Target: Immunity protein 35 domain-containing protein, from Kutzneria, sequence: MESLAVHLEAIGVDDDDVSIGETADSRWCILQGVDGAWSVFYRERGDNFDESVFALESDACYTLLGRMTVLQITRGRFQFEDGAE
Starting binder, a 94-residue minibinder and the first incumbent, sequence: SKKFADKLIDIIIEPVKKGDISAVQGFLNYLFIEFLELAKDEGEEEAIDKFVEVYEKLQEALKNGDYDEARKALKEILKIIFEFIKKIQKKLKQ

Backbone model:
């Protein structure tokens, strides 16, 4: 879990784009439930969408990293190659 | 000074060099399924074919412990996804 925040920062994900360890609206969330399973979902207005559940923390973390990579590309924030600079 | 793509590739490949392939499998398996579904819905057969080809190259490289080839294949996969997303965004702006 701690390395996840570092990995997300490395691809330009802001604190407001993800919620780690708790729920928050208007962003992707990752947390461990009372049963010990790890959930990854998008949350909006108190509802969870596109939920995936994992037994292992690492699977949940890398899955979220993949989702956030696609999001960063979609938003035009993902640096793939050097520009002319 | 590394690009986001290169940083991401490092994050995924470094565990594999230490014998832990779960990072690559976790990141790519989920992304692979979502990309194929989205590309199929958009009728992007060429992108699908290219993605599958490179995904097979990545799996072969990982099986052989050829991490230089694995990094090249992974970077190509990211490029295919990147270009696909840019194409779809351009289509939506018209």
């Amino acid at each position: 879990m701690e390395s996840l925040a570092v990995h997300l920062e490395a691809i330009g994900v802001d604190d407001d784009d993800v919620s780690i360890g708790e729920t928050a609206d208007s962003r992707w969330c990752i947390l461990q439930g009372v049963d010990g399973a790890w959930s990854v979902f998008y949350r909006e207005r108190g509802d969870n969408f596109d939920e995936s559940v994992f037994a292992l923390e690492s699977d949940a973390c890398y899955t979220l990293l993949g989702r956030m990579t696609v999001l960063q590309i979609t938003r035009g924030r993902f640096q793939f190659e050097d520009g002319a600079e | 000074s590394k690009k986001f793509a290169d940083k991401l590739i490092d994050i995924i490949i470094e565990p594999v060099k230490k014998g832990d392939i779960s990072a690559v499998q976790g990141f790519l398996n989920y992304l692979f399924i979502e990309f194929l579904e989205l590309a199929k819905d958009e009728g992007e057969e060429e992108a699908i074919d290219k993605f599958v080809e490179v995904y097979e190259k990545l799996q072969e490289a990982l099986k052989n412990g050829d991490y230089d080839e694995a990094r090249k294949a992974l970077k190509e996969i990211l490029k295919i996804i990147f270009e696909f997303i840019k194409k779809i965004q351009k289509k939506l702006k018209q």

Everything reported here about structure and binding was computed by a model; none of it was measured.

## Trial 1: positions 3 and 89

The first candidate carried K to M at position 3, in the loop at the binder's start, and Q to D at position 89, on helix 4. It was predicted to bind worse than the starting design, which stayed the incumbent. K3 had rested against the target's F80, E81 and D82, with a salt bridge to D82. M3 has no charge to offer an acid, and it settled elsewhere, against the target's I11, T69, Q72 and F78. At the other end, Q89 had touched the target's T74 and hydrogen-bonded to its backbone, while the shorter D89 made no lasting contact. Both changes cost polar contacts, and the candidate cannot say which mattered more.

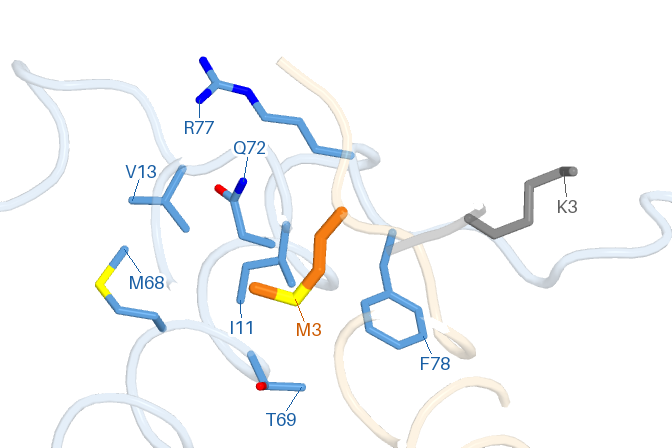
Close-up of K to M at position 3, with the old side chain in gray, the new one in orange and target residues including I11, T69, Q72, R77 and F78 in blue. Only one of the repeated predictions is pictured each time, with dashes for its possible hydrogen bonds; some don't hold up in repeat predictions, and the text doesn't count them.

## Trial 2: positions 4 and 89

Here F became L at position 4, on helix 1, and Q became E at position 89. Computed binding went down, and the incumbent was kept. F4 had lain across a broad patch of the target, from A10, I11 and G12 to R77, F78 and Q79. L4 reached only I11 and F78, probably because it is smaller and lacks the flat aromatic ring. The backbone hydrogen bonds that F4 and A5 shared with the target's Q79 were lost as well. E89 kept no more than a faint touch on T74, so the loss may have come from either end.

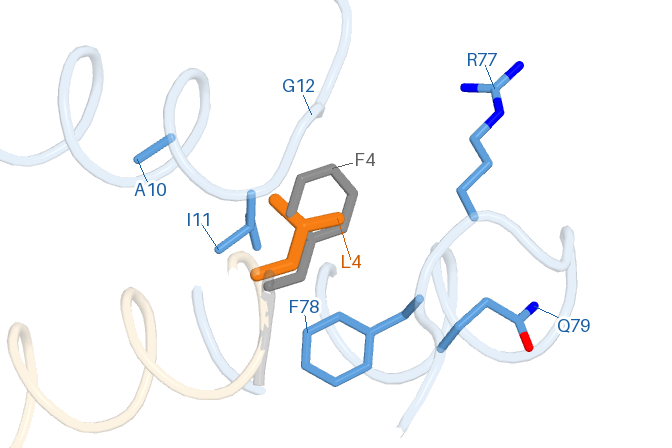
Close-up of F to L at position 4, with the target's A10, I11, G12, R77, F78 and Q79.

## Trial 3: positions 4, 5 and 85

Three substitutions went in together: F to I at position 4 and A to I at position 5, both on helix 1, and I to K at position 85 on helix 4. The candidate was predicted to bind worse, so the incumbent did not change. I4 kept only the target's I11 and F78 out of the wide F4 patch. I5 still met F78 and F80, as A5 had, but its backbone hydrogen bond with Q79 was gone. K85 held on to I73 and lost T74. A likely contributor is the aromatic surface given up at position 4, though the other two changes cannot be ruled out.

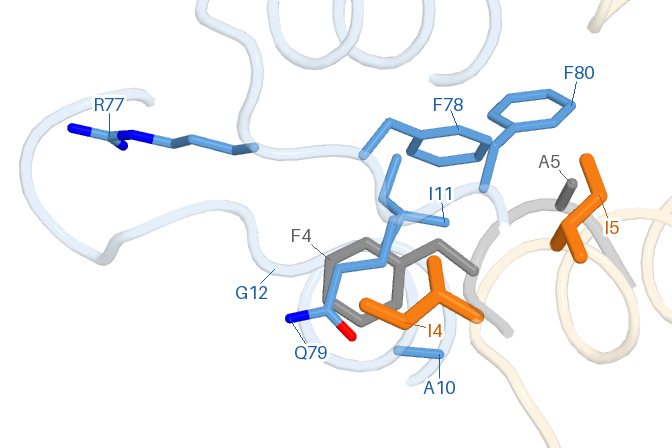
Close-up of F to I at position 4 and A to I at position 5, with the target's A10, I11, G12, R77, F78, Q79 and F80.

## Trial 4: positions 4 and 11

This candidate paired F to I at position 4 with I to T at position 11, one face further along helix 1. Its computed binding was again lower than the incumbent's, which stayed in place. I4 touched the target's I11 and F78 and nothing else of the former patch. T11 still met H7, just as the binder's I11 had, but with a smaller and more polar side chain. Nearby, K7 lost its contact with A10. The narrower contact at position 4 is the clearest difference, although the two substitutions were not separated.

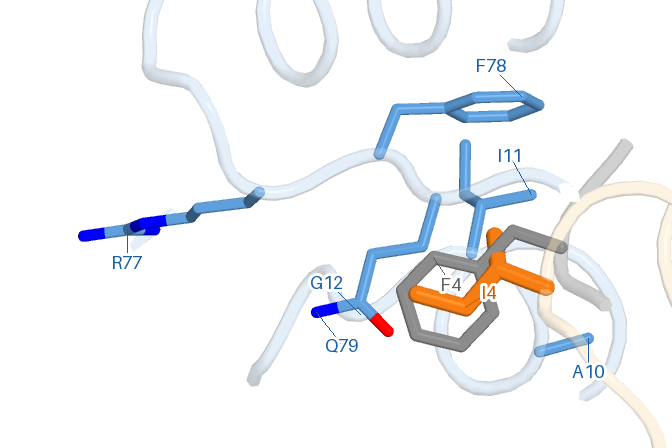
Close-up of F to I at position 4, with the target's A10, I11, G12, R77, F78 and Q79.

## Trial 5: positions 11 and 82

I to D at position 11 on helix 1 was joined by F to L at position 82 on helix 4. Predicted binding fell by a large margin, and the incumbent stayed. The model did not settle on a reliable placement for this candidate, so its new contacts cannot be read. Before the change, the binder's I11 had touched H7, and F82 had sat against I73 and F80. One plausible cause is D11, which puts a negative charge where an oily side chain had been. The loss of the aromatic ring at position 82 may have added to it.

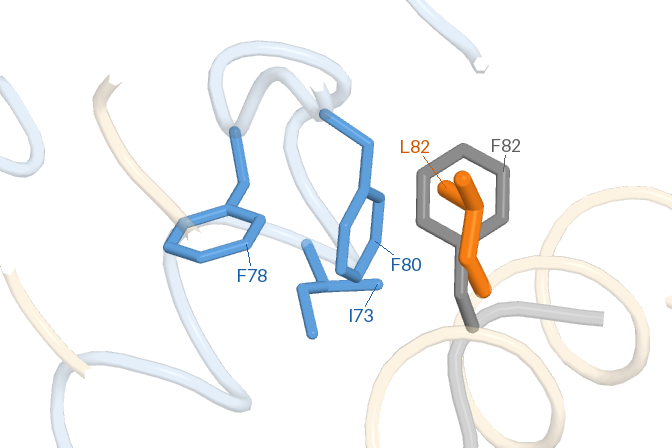
Close-up of F to L at position 82, with the target's I73, F78 and F80.

## Trial 6: positions 4, 7 and 34

The substitutions were F to Y at position 4 and K to V at position 7, both on helix 1, and E to L at position 34 on helix 2. Computed binding was essentially unchanged, and the incumbent was retained. Y4 kept I11, G12, R77 and F78, along with the backbone hydrogen bond to Q79. V7 still met A10, as K7 had. L34 gained contact with V70, where E34 had made no lasting one. Keeping an aromatic ring at position 4 probably explains why so much of that patch survived.

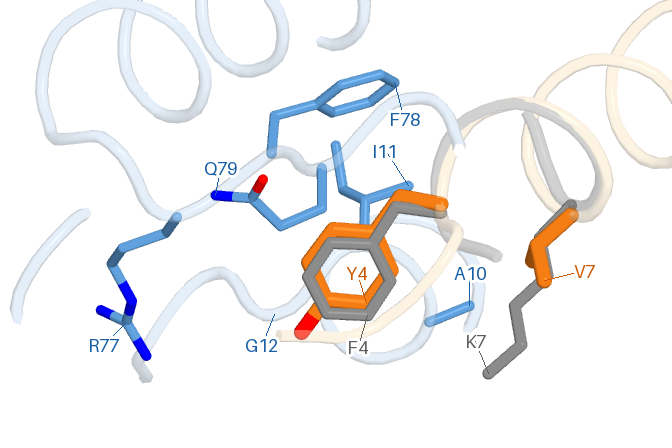
Close-up of F to Y at position 4 and K to V at position 7, with the target's A10, I11, G12, R77, F78 and Q79.

## Trial 7: positions 26 and 81

G to H at position 26, on helix 2, came with I to V at position 81, on helix 4. The candidate was predicted to bind better and became the incumbent. G26 has no side chain and had only brushed the target's Y62 and T63. H26 reached F54 and D59 and hydrogen-bonded to D59, a good match for a polar ring beside an acid. V81 touched I73 as lightly as I81 had. The binder's I11 also gained contact with Y62, including a hydrogen bond from its backbone. The new contacts point to H26 as the likelier source of the gain, but V81 was not tested apart from it.

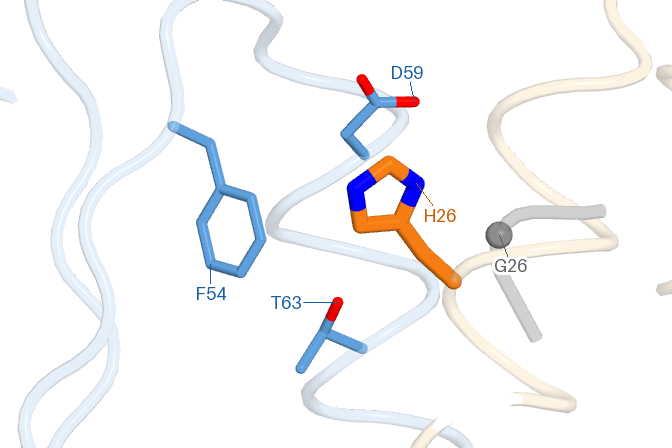
Close-up of G to H at position 26, with the target's F54, D59 and T63.

## Trial 8: positions 30, 81 and 82

Y became H at position 30 on helix 2, while on helix 4 V became L at position 81 and F became Y at position 82. Computed binding went up, and all three substitutions were carried forward in a new incumbent. H30 kept G66 and R67 but gave up V70. L81, longer than V81, now made firm contact with I73. Y82 stayed against I73 and F80, though it lost F78. The better reach of L81 may have helped, but the contacts do not show how the three shared the gain.

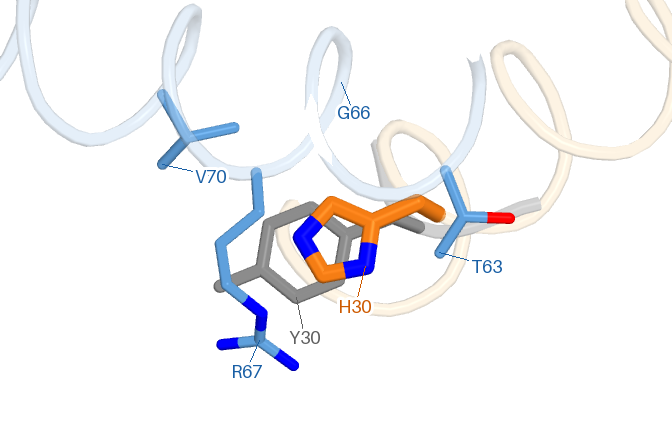
Close-up of Y to H at position 30, with the target's T63, G66, R67 and V70.

## Trial 9: positions 3, 8 and 78

This candidate held K to R at position 3 in the opening loop, L to H at position 8 on helix 1, and L to F at position 78 on helix 4. It was predicted to bind far worse, and the incumbent stood. R3 lost the contacts K3 had made with Q79, E81 and D82, even though the positive charge was kept. H8 hydrogen-bonded to T69 and still met I11 and F78, but no longer L65. F78 of the binder touched the target's T69, F78 and F80, more than L78 had. A likely part of the loss is the polar ring at position 8, in a pocket lined largely by oily side chains.

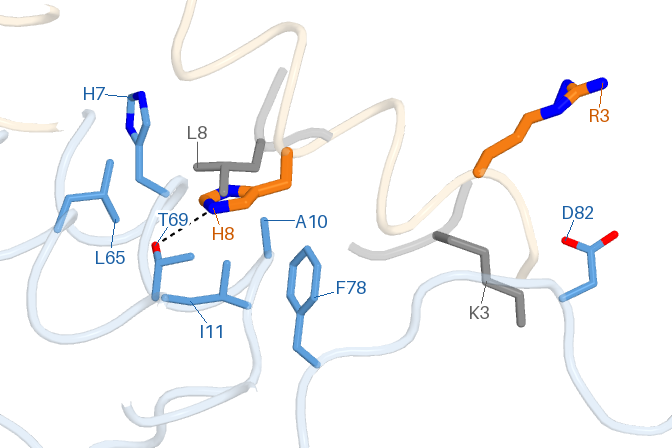
Close-up of L to H at position 8 and K to R at position 3, with target residues including I11, L65, T69, F78 and D82.

## Trial 10: positions 4 and 8

F to E at position 4 and L to V at position 8 were both on helix 1. Predicted binding was worse, leaving the incumbent as it was. E4 held only F78 from the old patch, plus a hydrogen bond from its side chain to the backbone of Q79. V8 kept I11 and F78 but lost L65 and T69, as expected of a shorter side chain. Both positions gave up oily contact, and the candidate does not show which loss counted for more.

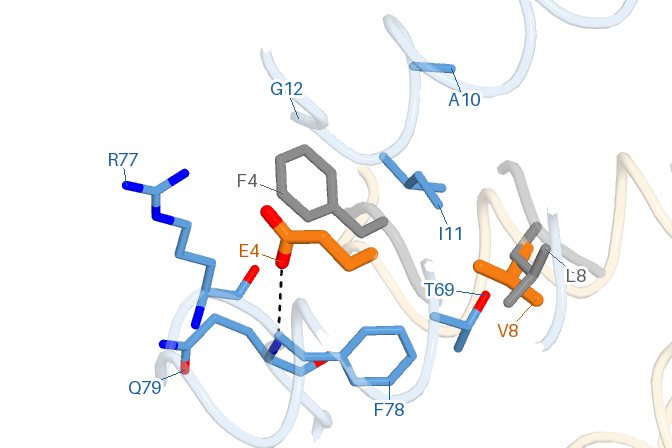
Close-up of F to E at position 4 and L to V at position 8, with the target's A10, I11, G12, T69, R77, F78 and Q79.

## Trial 11: positions 23 and 82

The changes were A to L at position 23, on helix 2, and Y to V at position 82, on helix 4. Computed binding dropped sharply, so the incumbent remained. A23 had sat against the target's S58 and Y62, with its backbone hydrogen-bonded to D59. L23 touched all three residues but lost that hydrogen bond. V82 still met I73 and F80. The contacts alone do not account for so large a fall; one possibility is that L23 was too bulky for a spot that had held a small alanine.

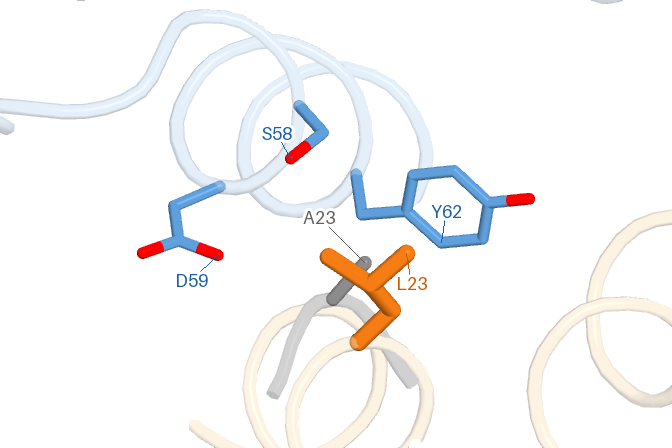
Close-up of A to L at position 23, with the target's S58, D59 and Y62.

## Trial 12: positions 23 and 78

A to D at position 23 on helix 2 was combined with L to Q at position 78 on helix 4. The candidate was predicted to bind far worse, and the incumbent was kept. No dependable arrangement came out of the model, so there are no new contacts to compare. The old ones were A23 against S58 and Y62, with its backbone bonded to D59, and L78 lightly touching T69 and F80. D23 would have brought a negative charge close to the target's own D59, a likely source of repulsion. Q78 may also have contributed.

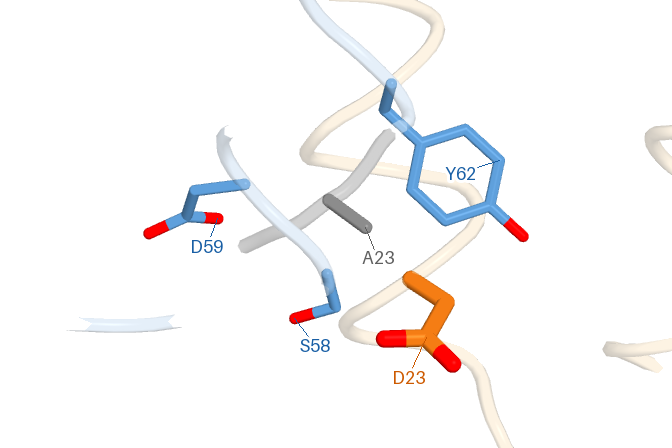
Close-up of A to D at position 23, with the target's S58, D59 and Y62.

## Trial 13: positions 4 and 30

F changed to R at position 4 on helix 1, and H changed to V at position 30 on helix 2. This candidate was predicted to bind better and took over as the incumbent. R4 touched fewer residues than F4, keeping A10 and F78, but its side chain hydrogen-bonded to the backbone of R77. V30 held G66 and R67 and added T63. Y82, itself unchanged, gained a hydrogen bond to Q79. R is long enough to combine oily contact with a polar one, which may have offset the lost ring. How much V30 contributed is unknown.

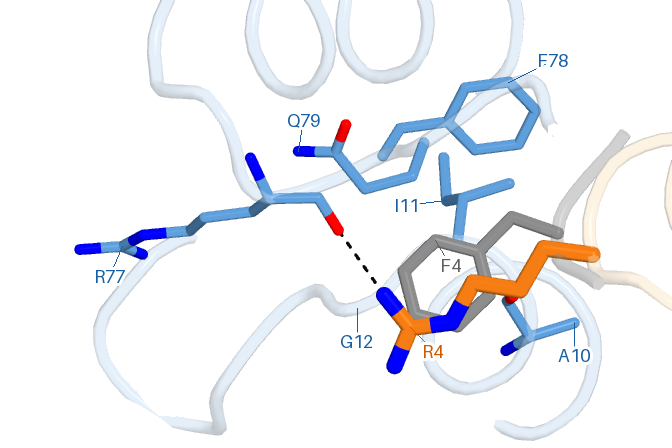
Close-up of F to R at position 4, with the target's A10, I11, G12, R77, F78 and Q79.

## Trial 14: positions 11, 20 and 23

Three positions changed: I to L at position 11 on helix 1, D to T at position 20 in the loop before helix 2, and A to D at position 23 on helix 2. Computed binding went down heavily, and the incumbent held. L11 moved to the target's V6 and H7, losing Y62. T20 dropped the hydrogen bond D20 had made with S58. D23 bonded to S58 and still met Y62, but it sat near D59 with the same negative charge. That repulsion is a likely part of the loss, with the other two changes mixed in.

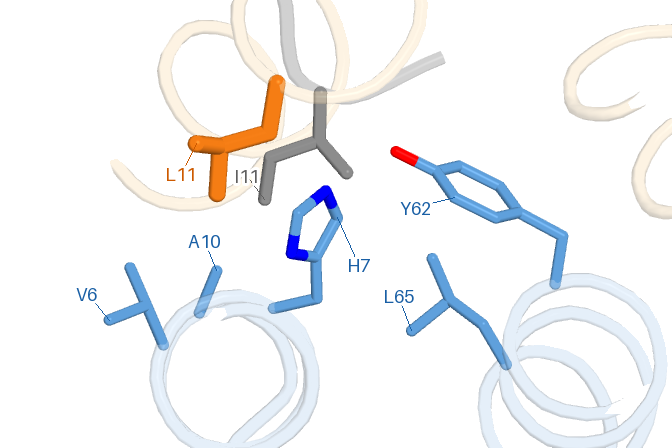
Close-up of I to L at position 11, with the target's V6, H7, A10, Y62 and L65.

## Trial 15: positions 11, 22 and 89

I to L at position 11 returned, now with S to D at position 22 on helix 2 and Q to H at position 89 on helix 4. The candidate was predicted to bind worse, and the incumbent did not move. L11 again met V6 and H7 but not Y62. D22 kept only a trace of contact with D59, where S22 had made a hydrogen bond; two acids facing each other is a plausible reason. H89 still touched T74 but lost the hydrogen bond to its backbone. No single change can be blamed.

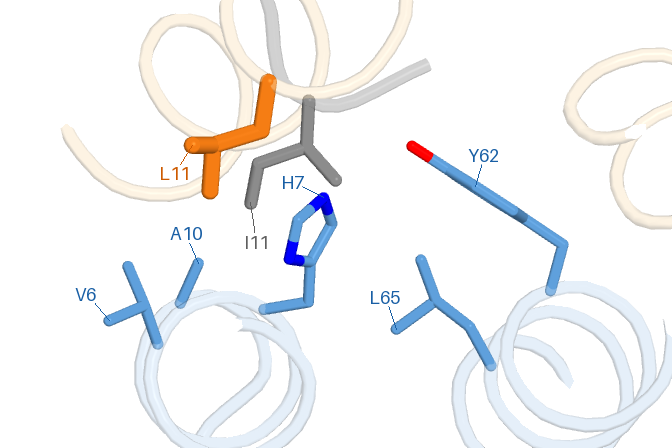
Close-up of I to L at position 11, with the target's V6, H7, A10, Y62 and L65.

## Trial 16: positions 20 and 75

D to H at position 20, in the loop, was tried with K to E at position 75, on helix 4. There was no real change in predicted binding, and the incumbent was retained. H20 made no lasting contact, so the hydrogen bond to S58 was lost, but so was the like charge near D59. Those two effects may have roughly cancelled. E75 only grazed F80, which K75 had met more firmly.

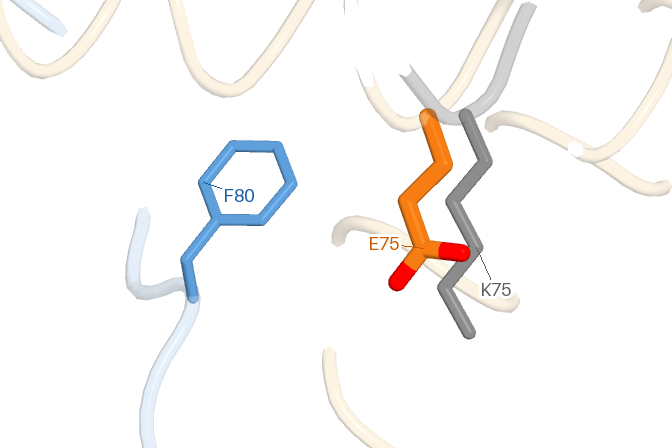
Close-up of K to E at position 75, with the target's F80.

## Trial 17: positions 22 and 79

This candidate had S to N at position 22 on helix 2 and K to F at position 79 on helix 4. It was predicted to bind about as well as the incumbent, which stayed. N22 lost the hydrogen bond S22 had made with D59, leaving a slight touch. F79 met F80, just as K79 had. An aromatic side chain suits an aromatic neighbor, yet the swap brought no computed gain.

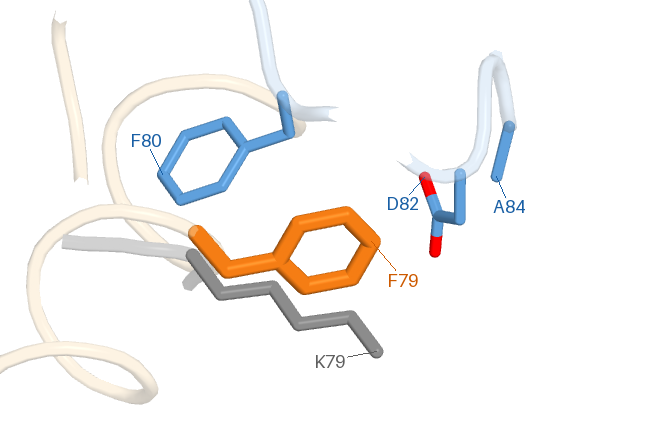
Close-up of K to F at position 79, with the target's F80, D82 and A84.

## Trial 18: positions 85 and 89

Both substitutions lay on helix 4: I to S at position 85 and Q to D at position 89. Computed binding stayed level, and so did the incumbent. S85 traded the oily contact of I85 with I73 for a hydrogen bond to that residue's backbone, and it also touched T74. D89 lost everything Q89 had made with T74. The small polar S85 may have made up for some of that.

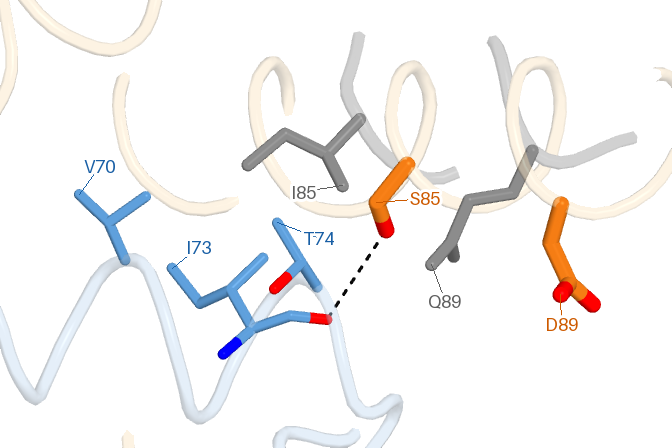
Close-up of I to S at position 85 and Q to D at position 89, with the target's V70, I73 and T74.

## Trial 19: positions 3 and 20

K became H at position 3 in the opening loop, and D became E at position 20 in the later one. Predicted binding was practically the same, and the incumbent was not replaced. H3 rested against E81, where K3 had made only light contact with E81 and D82. E20 kept the negative charge but lost the hydrogen bond to S58. Neither shift in contacts appears to have mattered much.

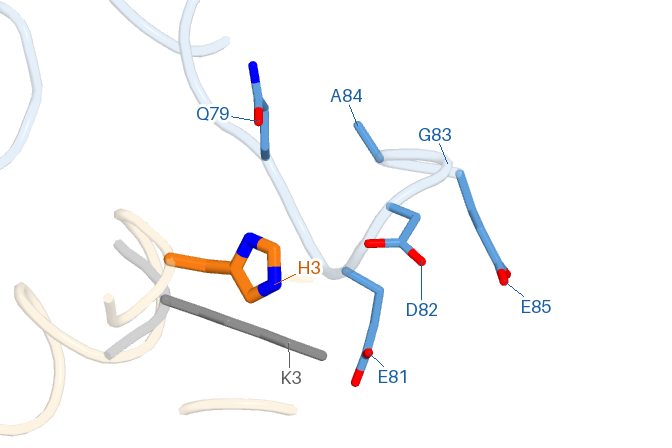
Close-up of K to H at position 3, with target residues including Q79, E81 and D82.

## The design that stood at the end

The candidate from trial 13 was never displaced. It differs from the starting design by R4, H26, V30, L81 and Y82, and is predicted to bind far better.

Final binder sequence: SKKRADKLIDIIIEPVKKGDISAVQHFLNVLFIEFLELAKDEGEEEAIDKFVEVYEKLQEALKNGDYDEARKALKEILKILYEFIKKIQKKLKQ

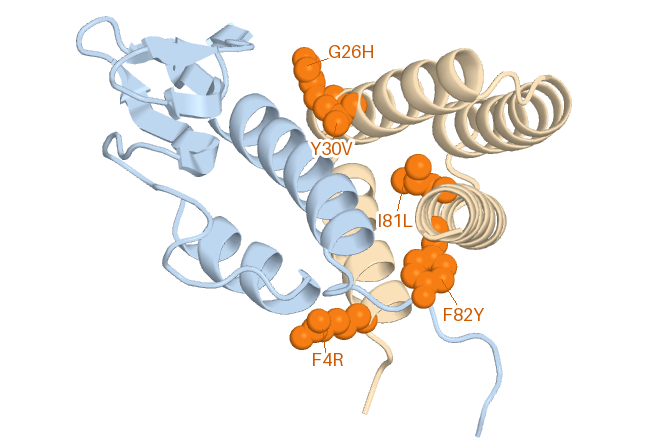
The whole final complex, with the target in pale blue, the binder in pale orange and the side chains that differ from the start as orange spheres.

## What this target wants from a binder

The predictions favor helix 1 laid against the target's I11, L65 and F78, with an oily side chain at position 8; V and H there both came with losses. Position 4 favors either an aromatic ring or a long R that can also hydrogen-bond to the target's backbone. L, I and E each accompanied weaker predicted binding. At position 11, I is favored over T, D and L, though each of those was tested alongside other changes.

On helix 2, position 23 favors a small A near the target's S58, D59 and Y62; L and D both came with large losses. An added acid at position 22 or 23 is best avoided, since D59 is already negative. H at position 26 suits that same acid, and V at position 30 fits beside T63, G66 and R67.

On helix 4, an oily L at position 81 meets I73, and an aromatic side chain at position 82 covers I73 and F80. L and V at position 82 appeared only in candidates that fell far, always with another risky change. L is also the safer choice at position 78.

Other positions look more forgiving. Changes at 7, 20, 75 and 79 appeared in candidates that held level, as did S at 85 and H at 3. Position 89 is unsettled: D there came with a loss once and with no change once.